# Reading a nanobody interface with a thioesterase-like protein

The starting design is a nanobody (VHH) against a fluoroacetyl-CoA-specific thioesterase-like domain-containing protein from Fusobacteriales. All structures and binding effects here are computational predictions, with no experimental measurements behind them.

Target sequence: MLEVGMKLEVEKLVTDNDTASKAASGAVEVLATPFMIAWMEEASLHLAQKGLENGLTTVGTEVNIKHLKGTLVGKTVKIVSVLREIDRKKLVFDVEALEDGVVVGTGTHTRFIIDPVKFYEKLKNAK

Starting nanobody: QVQLQESGGGLVQAGGSLKLSCTASGLTIYTYVMGWFRQIARKKREFVASISWLGGSTNYLDSVKGRFIISRDDAKNTLYLQMNSLKPEDTAVYYCAATPPFPGSSRNYSYLYWGQGTQVTVSS

Residues are numbered sequentially along each chain, not by an antibody scheme.

CDR3 lies along a target helix. Its T99 hydrogen-bonds to target H46, while P100, F102 and L112 cover the stretch from target A38 to K50. In CDR1, T28 and Y32 hydrogen-bond to target N54 and Q49, respectively. Binder Y30, T31, W53 and L54 rest on a second patch, formed by target P116, V117 and Y120.

Each mutant is made from the running best and compared with it. Its changes, always in the nanobody, carry forward only if it does better.

## Mutant 1

What does T99L, in CDR3, do?

Result: Predicted binding is weaker. Leucine has no hydroxyl and loses the hydrogen bond to target H46, while neighbouring P100 slips off target L45 and H46. New hydrogen bonds to target T57 and E41 apparently do not compensate.

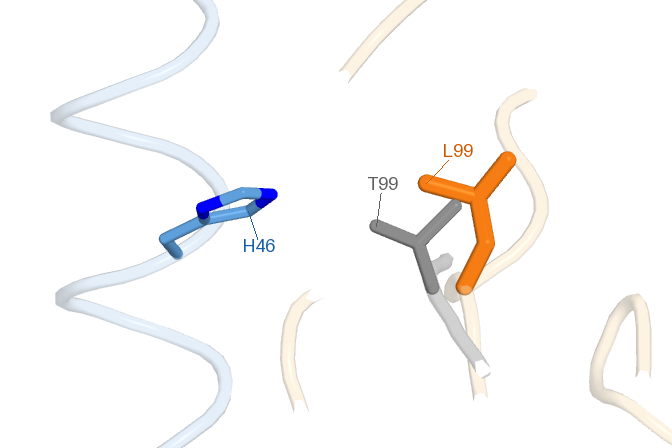
T99L beside target H46, with the old side chain gray, the new one orange and target residues blue. The close-ups each come from a single predicted structure, whose polar contacts are dashed; the text goes by what most predictions agree on, which may be fewer bonds.

## Mutant 2

How do Y30R in CDR1 and T99N in CDR3 fare together?

Result: The pair outperforms in silico and becomes the running best. Asparagine's amide preserves the hydrogen bond to target H46. R30 only grazes target V117, where tyrosine packed, but binder W53 now packs there, and R107 bonds to the backbone of target N17. Neither change can be credited alone.

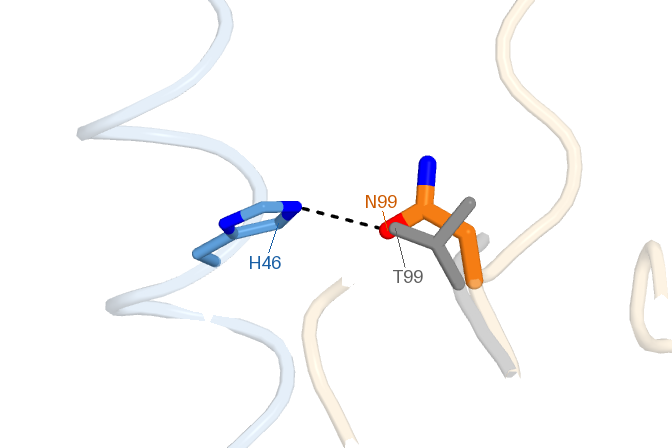
T99N beside target H46.

## Mutant 3

What follows from L54S in CDR2 with P100Y in CDR3?

Result: By the model, this mutant is far less likely to bind, and it has no reliable pose. L54 had packed on target Y120, and P100 on target L45 and Q49. Serine offers less nonpolar surface, while tyrosine may be too bulky for proline's place.

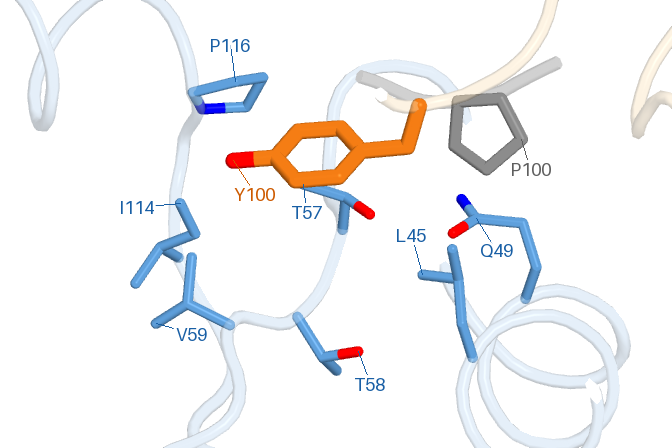
P100Y among target residues including L45, Q49 and V59.

## Mutant 4

How does the design respond to T28I in CDR1 and L112N in CDR3?

Result: Predicted binding is much weaker, and the placement is uncertain. T28 had hydrogen-bonded to target N54, and L112 lay against target H46, Q49 and K50. Losing either the hydroxyl or leucine's nonpolar cover could be responsible.

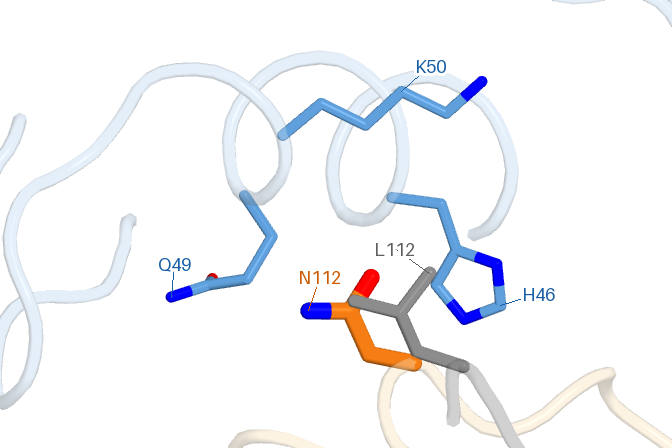
L112N with target H46, Q49 and K50.

## Mutant 5

And if L112N is paired with N108S, also in CDR3?

Result: It underperforms badly in silico, without a dependable pose. N108 only brushed target K12, D18 and W39. Suspicion falls on L112N, shared with the previous mutant, though it is never tested alone.

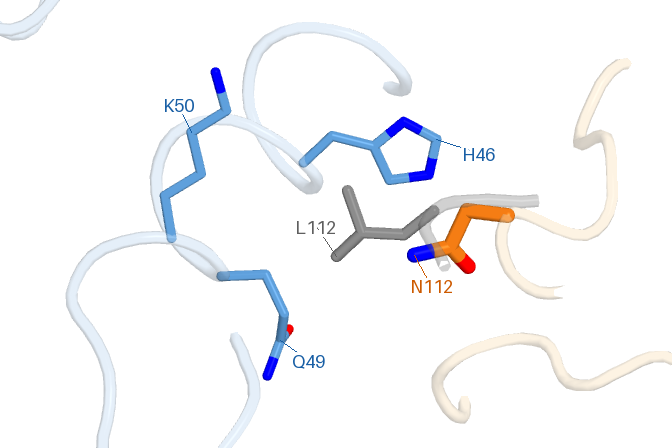
L112N near target H46, Q49 and K50.

## Mutant 6

What happens with R30Y, L54V and P100R, one in each CDR?

Result: The model finds binding far less likely and cannot place the nanobody confidently. Y30 restores the starting residue, and valine shortens the side chain facing target Y120. Arginine puts a long, charged group where proline fitted against target L45 and Q49, a plausible but unproven cause.

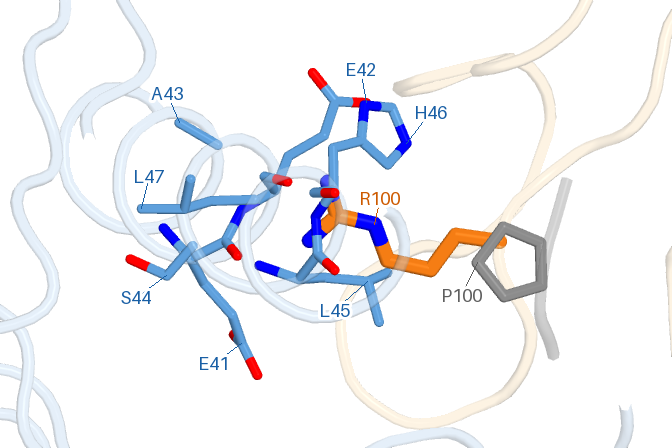
P100R overlaid on the earlier pose, near target residues including E42, L45 and H46.

## Mutant 7

How do N99Q and R107Y, both in CDR3, compare?

Result: Predicted binding is far weaker. Glutamine keeps the amide but loses the bond to target H46, suggesting that length matters as well as polarity. Tyrosine retains none of arginine's contacts with target N17 and F35.

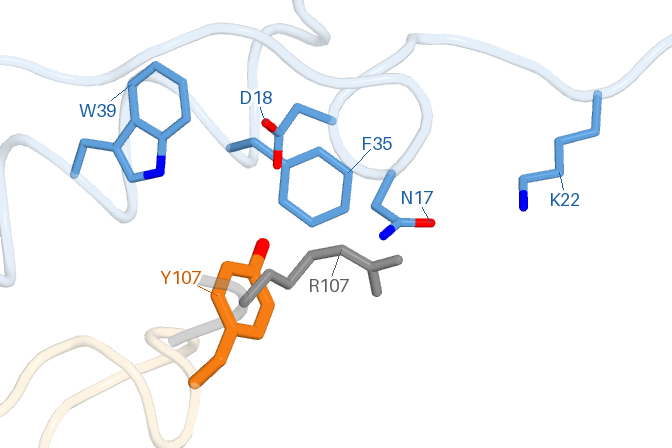
R107Y with target N17, D18, K22, F35 and W39.

## Mutant 8

What does P101G do by itself in CDR3?

Result: In silico, it underperforms by a wide margin, and no trustworthy pose emerges. Proline had packed on target P116. Glycine removes that surface and may loosen the loop in this version of the binder.

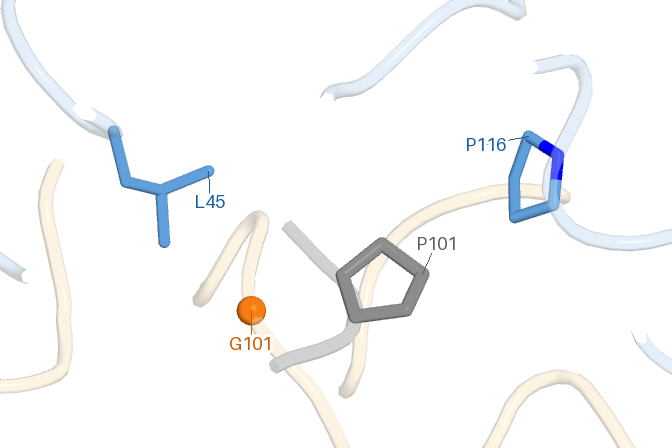
P101G with target L45 and P116.

## Mutant 9

What is the effect of Y109R in CDR3?

Result: Predicted binding is stronger, making this the running best. Y109 had no stable contact, and arginine only skims target E42, although their charges are complementary. Meanwhile binder F102 moves from target L45 onto V59, I114 and P116. The benefit may be indirect, through seating that ring on a nonpolar patch.

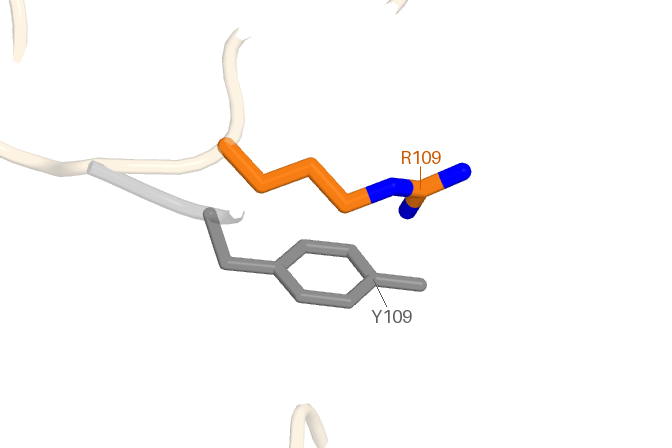
Y109R, with no target residue near enough to draw.

## Mutant 10

How do the CDR3 changes G104R and N108M perform?

Result: This mutant is much less likely to bind, by the model. R104 forms a salt bridge with target E41, which glycine scarcely reached, while M108 loses faint contacts with target W39 and E42. The contacts do not explain so large a drop; the loop may need glycine's flexibility.

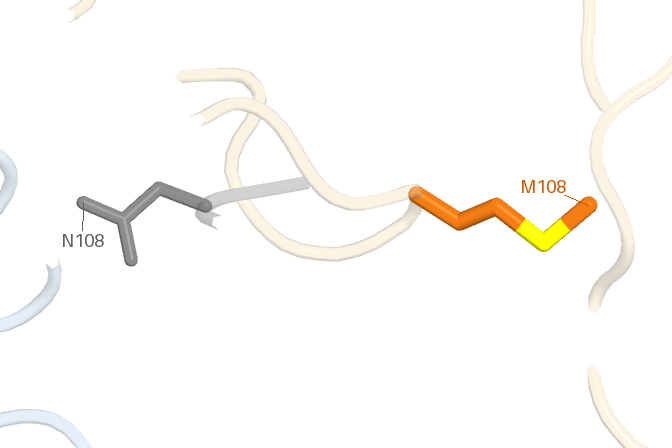
N108M with the old binder overlaid on the new pose and no target residue in range.

## Mutant 11

What comes of L54G in CDR2 plus L112I in CDR3?

Result: Predicted binding is considerably weaker. Glycine gives up the packing on target Y120, and isoleucine keeps target H46 and Q49 but misses K50. Binder F102 also leaves target V59, I114 and P116 for E41 and L45, which may add to the cost.

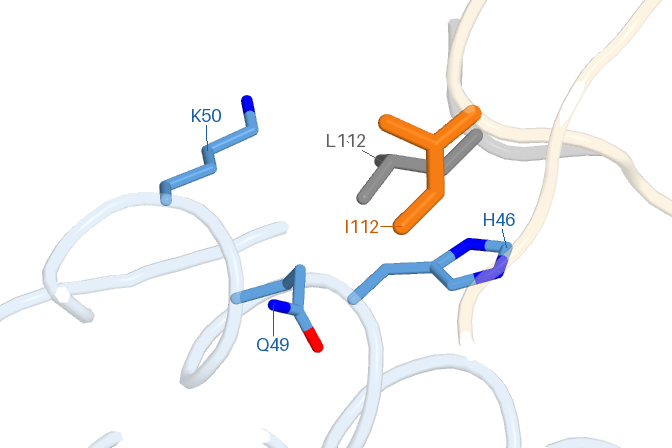
L112I with target H46, Q49 and K50.

## Mutant 12

What about L54T and G55D in CDR2, combined with P101G in CDR3?

Result: The trio outperforms in silico and is the new running best. Threonine still packs on target Y120, and D55, like glycine, makes no lasting contact. G101 gives up proline's packing on target T57 and P116, but binder F102 gains target Y120 and P100 regains H46.

P101G alone was very costly in mutant 8. Its effect seems to depend on context, perhaps on R109 or the CDR2 changes.

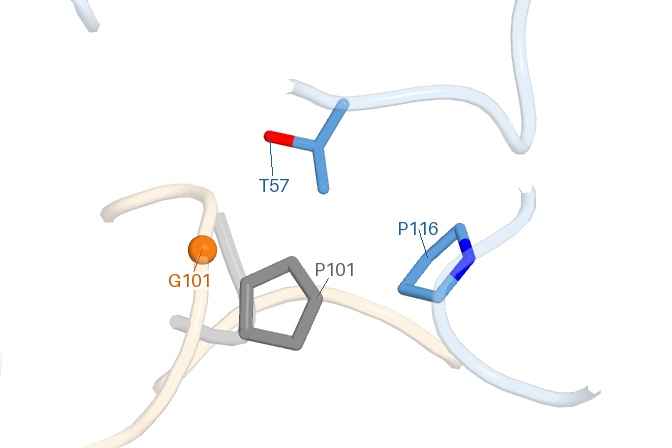
P101G with target T57 and P116.

## Mutant 13

How does CDR3 take R107D, N108P and L112F?

Result: Binding is far less likely, by the model, with no settled pose. R107 had contacted target N17 and F35, close to the like-charged K22. Aspartate might ease that repulsion, but proline cannot reproduce N108's hydrogen bond to target D18, and phenylalanine may crowd target H46 and Q49.

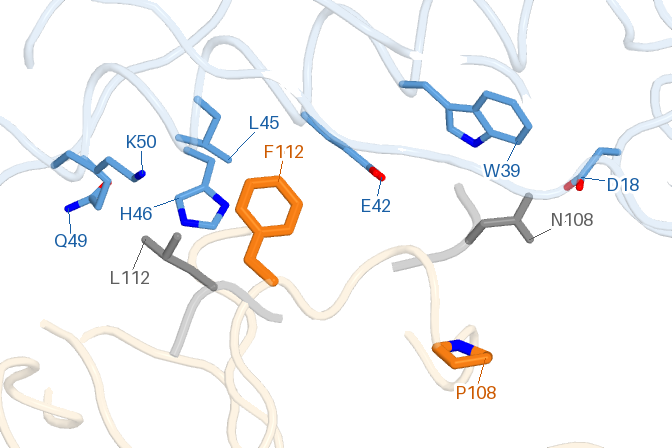
L112F and N108P with target residues including D18, H46 and Q49.

## Mutant 14

What do T54I in CDR2 and R107G and N108I in CDR3 produce?

Result: The mutant underperforms heavily in silico. I54 still packs on target Y120, but G107 and I108 lose the contacts with target N17, F35 and D18. Hydrogen bonds from binder N99 to target H46 and from binder S110 to target K12 also disappear, suggesting a wider disturbance of CDR3.

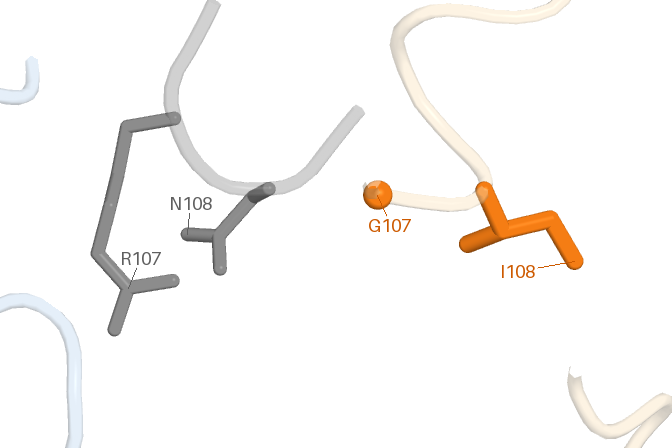
R107G and N108I with the old binder overlaid on the new pose and no target residue in range.

## Mutant 15

What does P100E do alone in CDR3?

Result: Predicted binding becomes much weaker, and the pose is unreliable. Proline had fitted against target L45, H46 and Q49. Together with the tyrosine and arginine mutants, this suggests that the site suits a compact, rigid, uncharged residue.

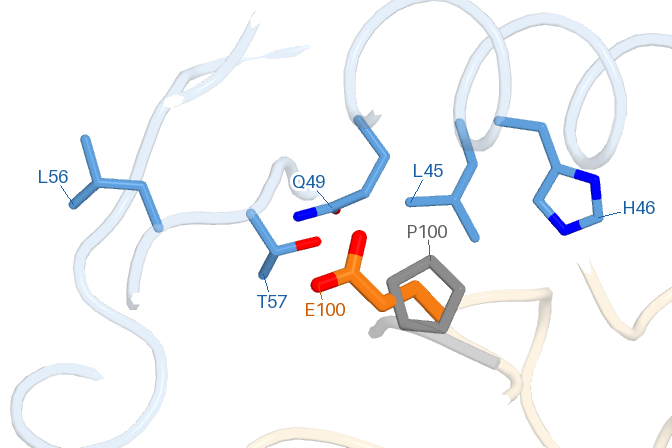
P100E overlaid on the earlier pose, near target residues including L45, H46 and Q49.

## Mutant 16

How do T54F and D55G, both in CDR2, turn out?

Result: The model rates binding as much less likely and finds no convincing pose. Phenylalanine may be too large for threonine's spot against target Y120. D55 had no consistent contact, but an effect on loop shape cannot be excluded.

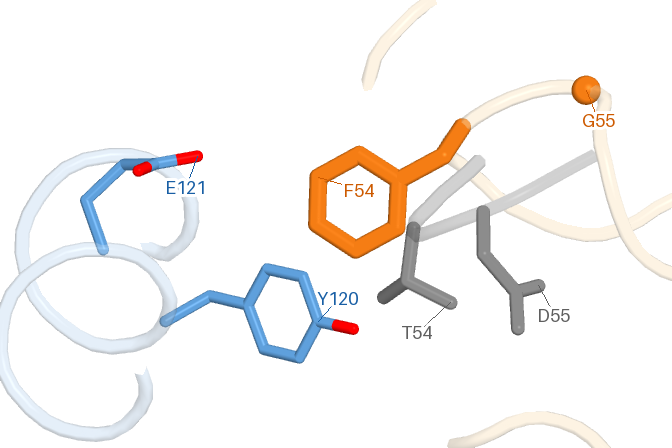
T54F and D55G overlaid on the earlier pose, beside target Y120 and E121.

## Mutant 17

What happens with R107G alone in CDR3?

Result: Predicted binding is about the same, so the running best stays. Contacts with target N17 and F35 vanish, as does binder N108's bond to target D18, but so does possible repulsion from target K22. These contacts appear dispensable, so mutant 14's drop probably involves T54I or N108I.

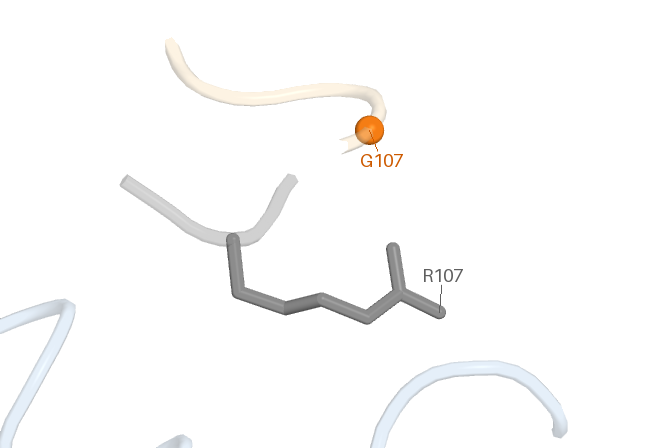
R107G with the old binder overlaid on the new pose and no target residue in range.

## Mutant 18

What does S106H bring to CDR3?

Result: It performs about equally in silico and is not kept. Serine hardly reached target E42, whereas histidine packs on target A38, and binder S110 gains a hydrogen bond to E42. The added contacts bring no clear predicted benefit.

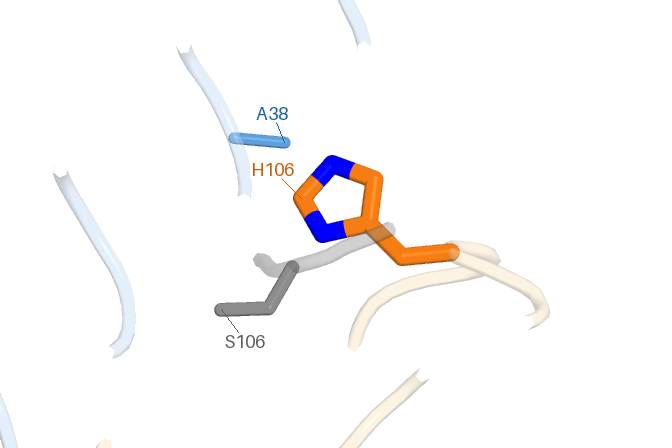
S106H beside target A38, with the old binder overlaid on the new pose.

## The final design

The best design overall is mutant 12, carrying Y30R, L54T, G55D, T99N, P101G and Y109R. Its predicted binding is far stronger than the starting design's, and its interface is modelled with confidence.

Final nanobody: QVQLQESGGGLVQAGGSLKLSCTASGLTIRTYVMGWFRQIARKKREFVASISWTDGSTNYLDSVKGRFIISRDDAKNTLYLQMNSLKPEDTAVYYCAANPGFPGSSRNRSYLYWGQGTQVTVSS

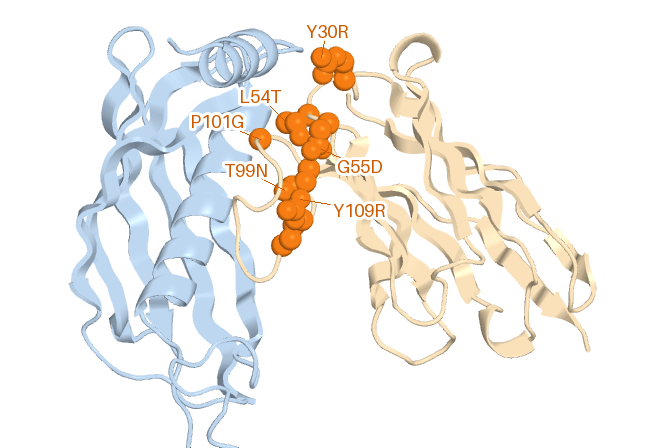
The final complex, with the target pale blue, the binder pale orange and side chains that differ from the start as orange spheres.

## What this target wants

Along the target helix bearing L45, H46 and Q49, the predictions favor a short hydrogen-bonding side chain at binder position 99, proline at 100 and leucine at 112. Binder Y32 adds a hydrogen bond to target Q49.

On the nonpolar patch of target V59, I114, P116, F119 and Y120, they favor the seating of binder F102's ring, flanked by W53 and a modestly sized threonine or leucine at 54. Arginine at 109 seems to help indirectly. Binder R107 can give way to glycine, and glycine at 101 is favored only in context.

The predictions argue against leucine at 99 and glutamate at 100. Less certainly, because other changes came with them, they disfavor glutamine at 99, bulky residues at 100, very small or aromatic ones at 54, and replacing L112.